Mutating an antibody Fv against a molybdopterin synthase sulfur carrier subunit

The target was a bacterial molybdopterin synthase sulfur carrier subunit.

Target sequence: MVEAKVQFFGPVRGIVRKKEQIVVLDDGATLRGLLEELGRSNGPEFQCYIVVEGATLNPALLVALNGQSVDRIQNLDTPLPHGSVVDVMLAVPIKGG

Starting Fv, numbered sequentially along each chain: VH: QVQLVETGGGLVQPGGSLRLSCEASEISSGLTLNTWVRQAPGKGLEWVSLISNGGLTQLSDSLKGRFTVSRDNSKNTMNLEMNSLRAGDTAVYYCARSEFSGSRLTAVWGQGTTVTVSS VL: AIQLTQSPSSLSASVGDRVTITCQATHDVLSDLNWYQQKPGKAPKLLIYDASKLQTGVPSRFSGSGFGTTFTFTISSLQPEDIATYFCHQNYQLPFIFGPGTKVEIK

A model of the two together, with the target as the first chain:
Amino acid sequence: MVEAKVQFFGPVRGIVRKKEQIVVLDDGATLRGLLEELGRSNGPEFQCYIVVEGATLNPALLVALNGQSVDRIQNLDTPLPHGSVVDVMLAVPIKGG
Amino acid sequence: QVQLVETGGGLVQPGGSLRLSCEASEISSGLTLNTWVRQAPGKGLEWVSLISNGGLTQLSDSLKGRFTVSRDNSKNTMNLEMNSLRAGDTAVYYCARSEFSGSRLTAVWGQGTTVTVSS
Amino acid sequence: AIQLTQSPSSLSASVGDRVTITCQATHDVLSDLNWYQQKPGKAPKLLIYDASKLQTGVPSRFSGSGFGTTFTFTISSLQPEDIATYFCHQNYQLPFIFGPGTKVEIK
């Protein structure tokens, strides 16, 4: 099992209503798999940023893996080491609930 | 620690244009927001615009249509294009970088560049 | 949009006094509330983020607390170098605005 700590910053906190989330995935899981699980677990408003266009990320959703920002296309299949820290931020105005 | 330097301030007539630049000593590798914040004489801090490390931009609603923000291809210089300037745009303009990592926030500010709109 | 207010707008205190500044938000910002110090003629400096966390190098006499809509910034023992204007700042929802500021002076 791979355990990752997801940390939310900025307006995304208003959507997911938490500052962090622990995610447990099968061995060999990738960042793509993590983001898909976050989409499933955090409701449809957040899920639209993850899966809305058949791609995994809206350009406004910023992601870093262990302190390094990721390219939406090249880095999503990066394997997740156990204990990874994933930072997630939205960089657009969000009309809050 | 990154250092930010603003340039391009000066005296300009109403209706004129000015381009401010913010040069960072290094490109960020993490989640960052780069912002312009202005301060009129004797007044508080007013958010002007941002650009994310992914290149997404946002401007204050009151400044849309007159101001734009952009980034050079190198990604270490952020620019603020200011058009149709008014006396109310007179301020010190700061650039700032906020970096988010590991439940920490850090923020670095430049020294500011002064824009004076006067006839 | 979220609006911030600060109380008081200004204050004078003696060296060694405890100083307290309050910030109110019109909407829940959770803990995404920061405190900046701006000395005359200088750029703002981040002192406290995430409501209560001290930035590296900030003296321990500075503290913050609060959650939701009401936040407090405290200087436990005012020093001469603490003369400045203090701003709260929310980074919960764009636009990430600042409070109007509280000017702190020495008697």

Every structure, and every gain, loss or tie in binding, was estimated by computation rather than measured.

Design 1 carried H:F100Q/H:S101A/L:L94S (H: and L: mark the antibody's heavy and light chains; target residues have no prefix). In CDR-H3, H:F100 had rested on F9 and M89, and H:S101 had grazed G67 and D87. In CDR-L3, L:L94 had lain against V92 and P93. The binder ended up with worse predicted binding, so the starting Fv remained the current lead. None of the new residues held a steady contact, and the pose shifted, losing hydrogen bonds to S69 and Q7. Putting polar side chains on hydrophobic patches probably contributed.

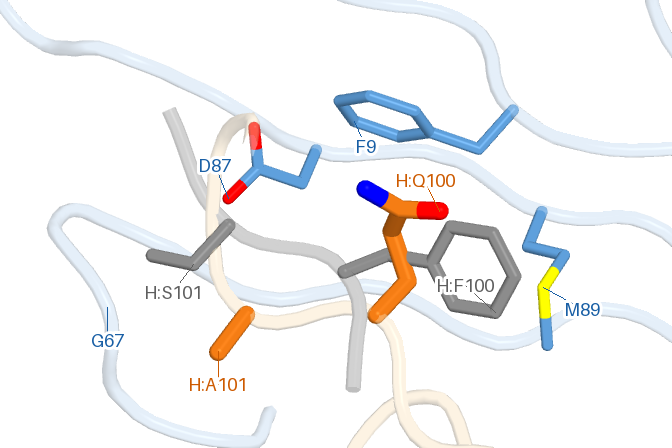
H:F100Q/H:S101A beside F9, G67, D87 and M89, with old side chains gray, new ones orange and target residues blue. Dashes in these pictures mark polar contacts in a single prediction; the text follows the consensus of the predictions, so the two can differ.

Design 2 made the mutation H:G54N in CDR-H2, where the glycine had only brushed L62. Introduced into the current lead, it greatly improved predicted binding and was carried forward. The asparagine hydrogen-bonded to the backbone of P59 and settled against L62. Its small amide apparently filled unused space while finding a polar partner, outweighing the loss of the H:S103 backbone bond to Q7.

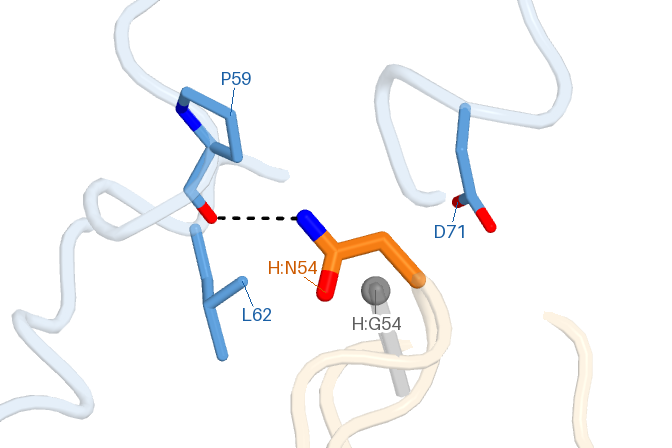
H:G54N with target residues P59, L62 and D71.

Design 3 changed the neighboring residue with H:N53E. The asparagine had made only light contact with L62, S69 and D71. Binding-wise, the variant was predicted to be severely impaired, and it was dropped. The glutamate lay against S69 but formed no salt bridge. A negative charge so near D71 was the likely problem, a reminder that even a lightly engaged position can be sensitive to charge.

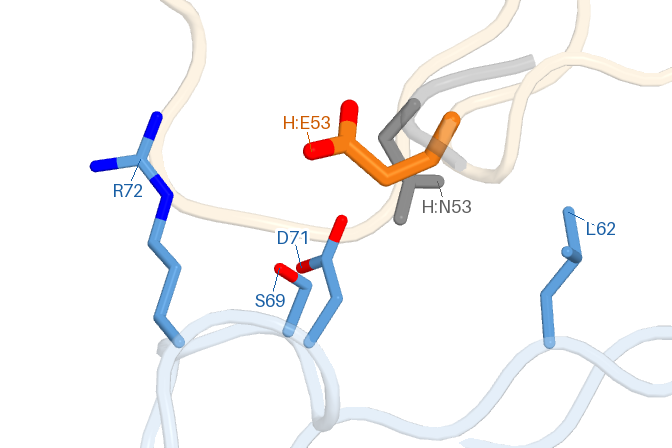
H:N53E with target residues L62, S69, D71 and R72.

Design 4 returned to CDR-H3 with H:S101R/H:G102D. The serine had skimmed F9 and D87, while the glycine had hydrogen-bonded to D87 through its backbone. With this pair, the binder ended up binding better in the prediction and became the current lead. H:R101 lay along G67 and hydrogen-bonded to the backbone of N66. H:D102 kept the bond to D87, contacted V85 and formed a salt bridge with K5. Both side chains reached new polar partners, which plausibly explained the gain, though their separate shares were unknown.

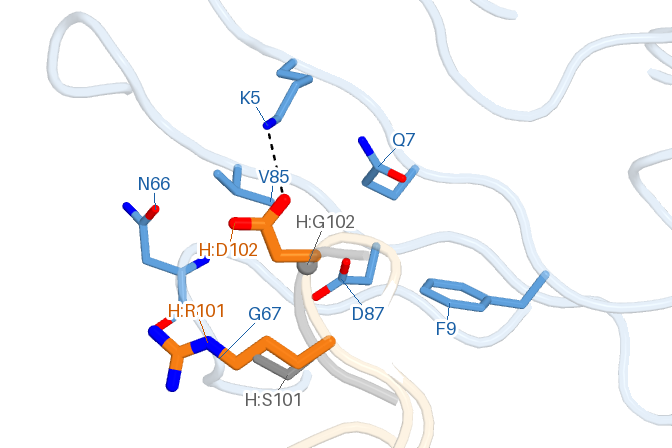
H:S101R/H:G102D with target residues K5, Q7, F9, N66, G67, V85 and D87.

Design 5 combined H:L31I/L:L30R/L:L94I. H:L31, in CDR-H1, had sat on the strand residues L62, V63, A64 and D87. L:L30, in CDR-L1, had leaned on R13, and L:L94 on V92 and P93. These mutations left predicted binding essentially unchanged and were not kept. H:I31 extended its reach to V88 and M89, and L:I94 to A91. L:R30 hydrogen-bonded to the backbone of R17 but brought two positive charges close together. Elsewhere some hydrogen bonds came and went, and the K5 salt bridge disappeared, so gains and losses may have cancelled.

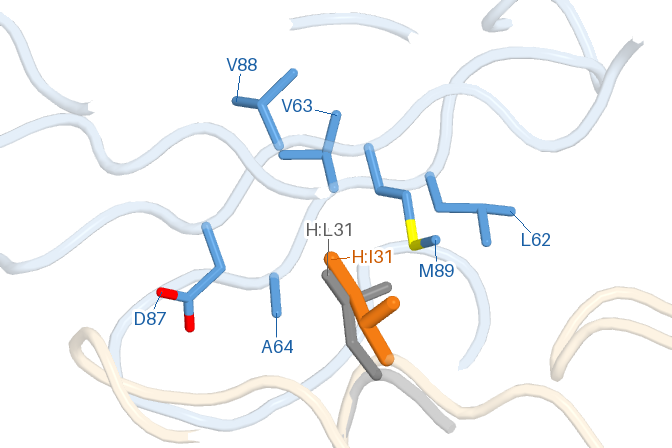
H:L31I with target residues L62, V63, A64, D87, V88 and M89.

Design 6 tested L:Q93L in CDR-L3, where the glutamine had lightly touched P11 and I94. The variant's computed binding was impaired, and the current lead stood. The leucine did nestle against P93 and I94, but H:R101 lost its bond to N66. The local contacts did not explain the decline; added hydrophobic contact was no guarantee of a better design.

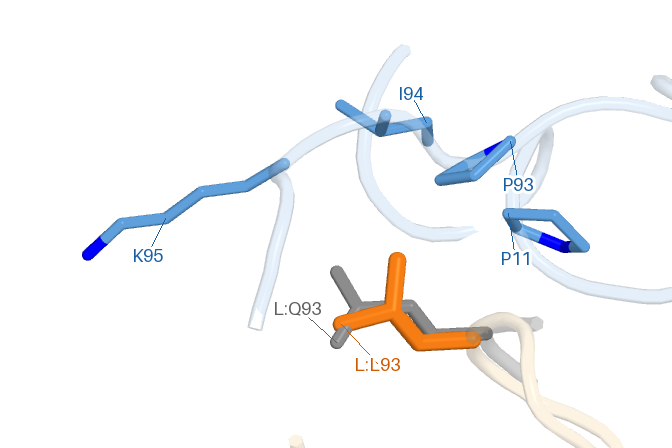
L:Q93L with target residues P11, P93, I94 and K95.

Design 7 paired H:D102E/L:L30G. The aspartate had engaged K5, V85 and D87, and the leucine had rested on R13. The binder ended up with weaker predicted binding, and both mutations were discarded. H:E102 retained V85 and D87 but not the K5 salt bridge, L:G30 held no steady contact, and the bond from H:R101 to N66 was lost. Glutamate's extra methylene may have misplaced the charge, although removing the leucine side chain could equally have been responsible.

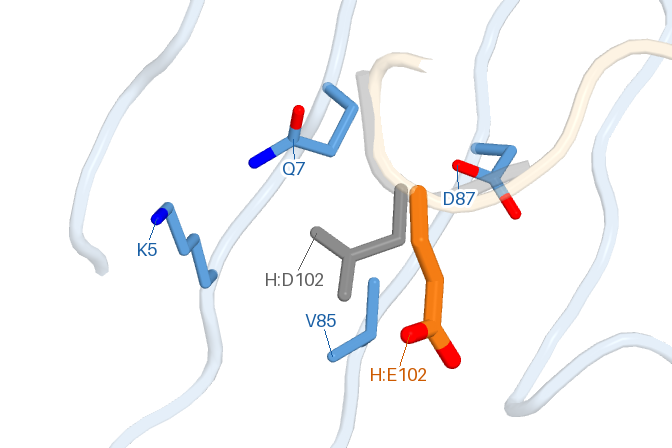
H:D102E with target residues K5, Q7, V85 and D87.

Design 8 brought together H:L33I/H:F100L/L:S31T. H:L33 had contacted M89, H:F100 had covered F9 and M89, and L:S31 had hydrogen-bonded to K19. Introduced into the current lead, the set sharply weakened modelled binding and was rejected. H:I33 left M89 and only grazed L62, and L:T31 lost K19. H:L100 still reached F9 and M89, but H:D102 lost its bonds to K5 and D87. Each swap looked conservative, yet branching near the backbone and trading a flat ring for a leucine both change shape, and together they probably spoiled the fit.

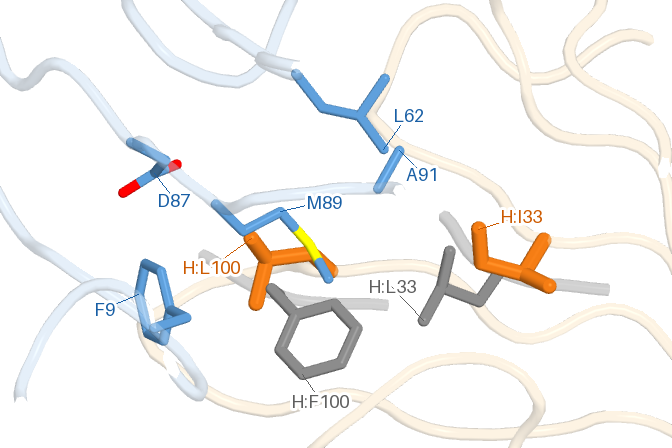
H:L33I/H:F100L with target residues F9, L62, D87, M89 and A91.

Design 9 introduced H:G30N/H:N54W. The CDR-H1 glycine had brushed G67 and S69, while H:N54 had bonded to the P59 backbone and touched L62 and D71. The variant was predicted to be heavily impaired and went no further. It could not be placed reliably on the target, so there were no new contacts to read. Tryptophan may have been too bulky for a site that suited asparagine, or CDR-H1 may have needed glycine's flexibility.

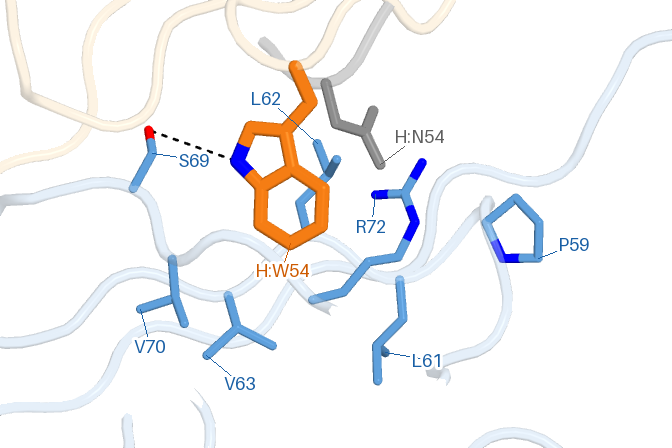
H:N54W with target residues P59, L61, L62, V63, S69, V70 and R72.

Design 10 carried H:S52T/H:R101S/H:S103N. H:S52 had sat against L62, H:R101 had engaged N66 and G67, and H:S103 had skimmed Q7 and F9. The binder ended up binding worse in the model, leaving the current lead in place. H:T52 kept L62, and H:N103 gained hydrogen bonds to Q7 and E20. However, H:S101 made only faint contacts, H:D102 lost K5 and V85, and L:L94 lost P93. The new bonds apparently failed to repay what was lost around H:101 and H:102.

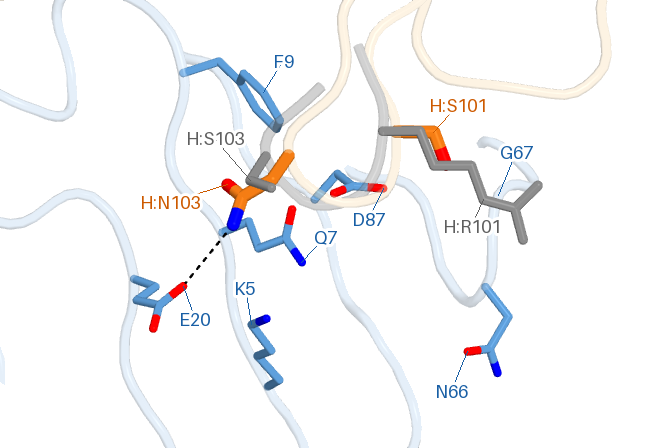
H:R101S/H:S103N with target residues K5, Q7, F9, E20, N66, G67 and D87.

Design 11 made H:S103G alone, removing a side chain that had only skimmed Q7 and F9. Predicted binding was left essentially unchanged, and the current lead was retained. The glycine stayed in faint contact with Q7, F9 and D87, suggesting that the serine hydroxyl had contributed little.

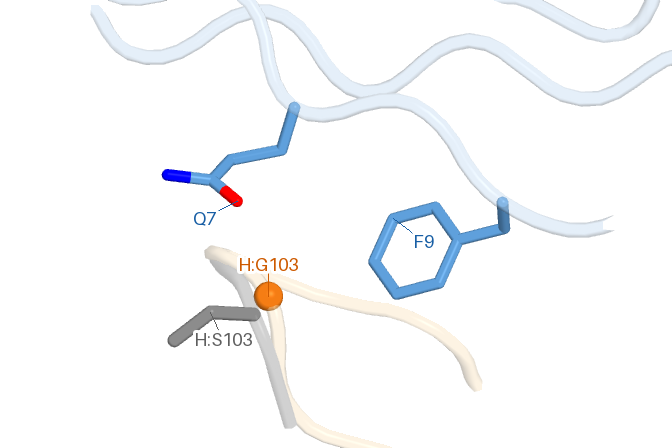
H:S103G with target residues Q7 and F9.

Design 12 enlarged side chains with H:L31F/H:F100W/L:N91Q. H:L31 had rested on L62, V63, A64 and D87, H:F100 on F9 and M89, and L:N91, in CDR-L3, had grazed G10 and P11. Binding-wise, the variant was expected to be badly impaired, and it was set aside. No trustworthy binding arrangement emerged. Crowding against the target's strands was a reasonable guess, but no single mutation could be blamed.

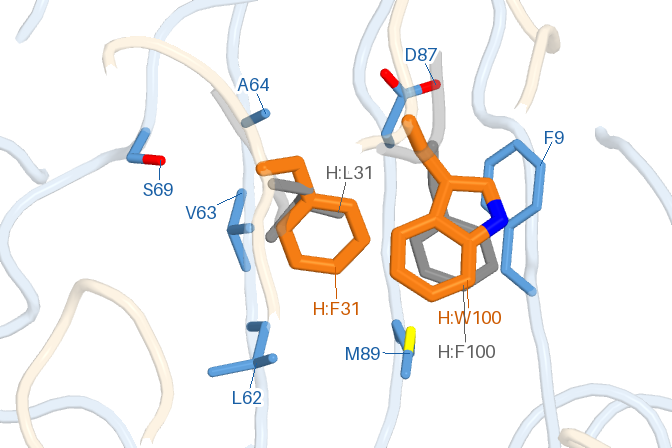
H:L31F/H:F100W with target residues F9, L62, V63, A64, S69, D87 and M89.

Design 13 combined H:L31I/H:S103G/L:L94F. H:L31 had lain on the same strand patch, H:S103 loosely by Q7 and F9, and L:L94 on V92 and P93. The binder ended up with better predicted binding and became the current lead. H:I31 again added V88 and M89, while H:G103 remained peripheral. L:F94 spanned P11, A91, V92 and P93, and nearby L:F96 gained M89. Broader hydrophobic contact was the likely benefit, since aromatic rings sit well against prolines. H:S103G had been neutral alone, but neither of the other mutations was tested singly.

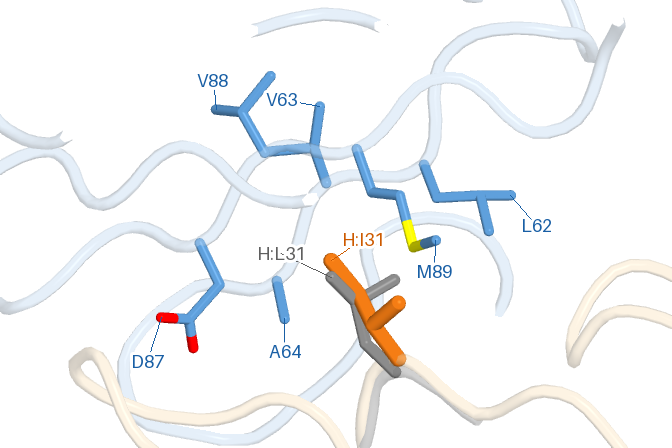
H:L31I with target residues L62, V63, A64, D87, V88 and M89.

Design 14 tried L:D32E in CDR-L1, where the aspartate had lain against R13 in a salt bridge. Introduced into the current lead, it left computed binding about the same and was not adopted. The glutamate preserved the salt bridge and added a hydrogen bond to the G10 backbone, while L:Y92 picked up P11. The long, flexible R13 could apparently accommodate either acid, and the extra contacts brought no clear gain.

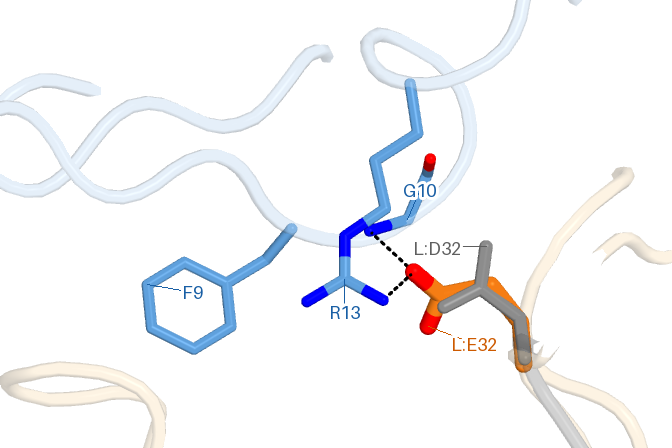
L:D32E with target residues F9, G10 and R13.

Design 15 added a methyl group with H:G103A, where the glycine had been in faint contact with Q7, F9 and D87. The variant's predicted binding was severely impaired, and it was discarded. The model found no dependable placement for it. The contacts did not explain this, and size alone seemed insufficient because serine had been tolerated here earlier. In this later background, the loop may have relied on a backbone shape that favored glycine.

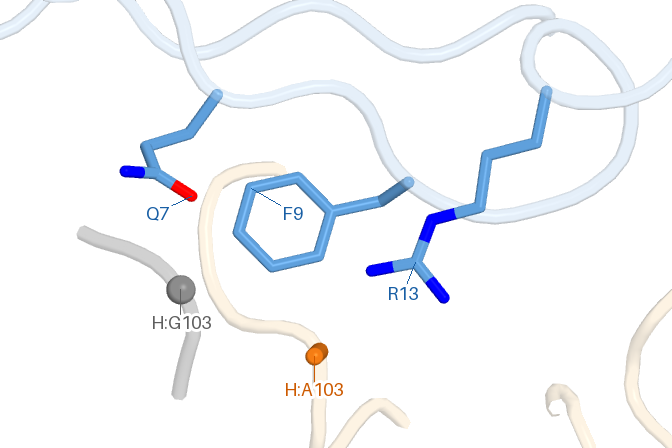
H:G103A laid onto the earlier design's pose, with target residues Q7, F9 and R13.

The best design overall was design 13, which carried H:L31I/H:G54N/H:S101R/H:G102D/H:S103G/L:L94F. It was predicted to bind far better than the starting Fv, with a confidently modelled interface.

Final sequence: VH: QVQLVETGGGLVQPGGSLRLSCEASEISSGITLNTWVRQAPGKGLEWVSLISNNGLTQLSDSLKGRFTVSRDNSKNTMNLEMNSLRAGDTAVYYCARSEFRDGRLTAVWGQGTTVTVSS VL: AIQLTQSPSSLSASVGDRVTITCQATHDVLSDLNWYQQKPGKAPKLLIYDASKLQTGVPSRFSGSGFGTTFTFTISSLQPEDIATYFCHQNYQFPFIFGPGTKVEIK

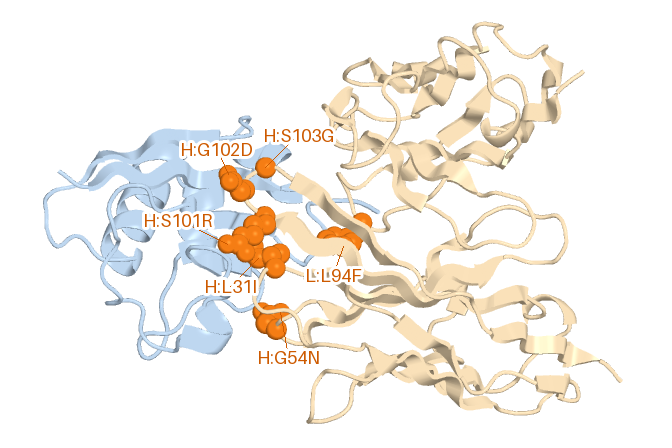
The whole final complex, with the target pale blue, the binder pale orange and side chains that differ from the start as orange spheres.

Taken together, the predictions favored well-fitted hydrophobic side chains over the target's strands: isoleucine or leucine at H:31 for L62 to A64 and D87, leucine at H:33 for M89, and phenylalanine at H:100 for F9 and M89. Phenylalanines at L:94 and L:96 suited P11 and the stretch from M89 to P93.

Around that core, they favored polar groups matched to partners: asparagine at H:54 for the P59 backbone, neutral asparagine at H:53 beside D71, arginine at H:101 for the N66 backbone, and aspartate at H:102 for K5. The best design also kept H:S29 bonded to S69 and met the basic R13 and K19 with L:S31, L:D50 and an acid of either length at L:32.

The clearest things to avoid, from single mutations, were glutamate at H:53, alanine in place of glycine at H:103 and, less severely, leucine at L:93. Bulkier rings at H:31, H:54 or H:100, non-aromatic residues at H:100, and very small side chains at L:30 or L:94 also appeared in designs predicted to bind worse, though only alongside other mutations.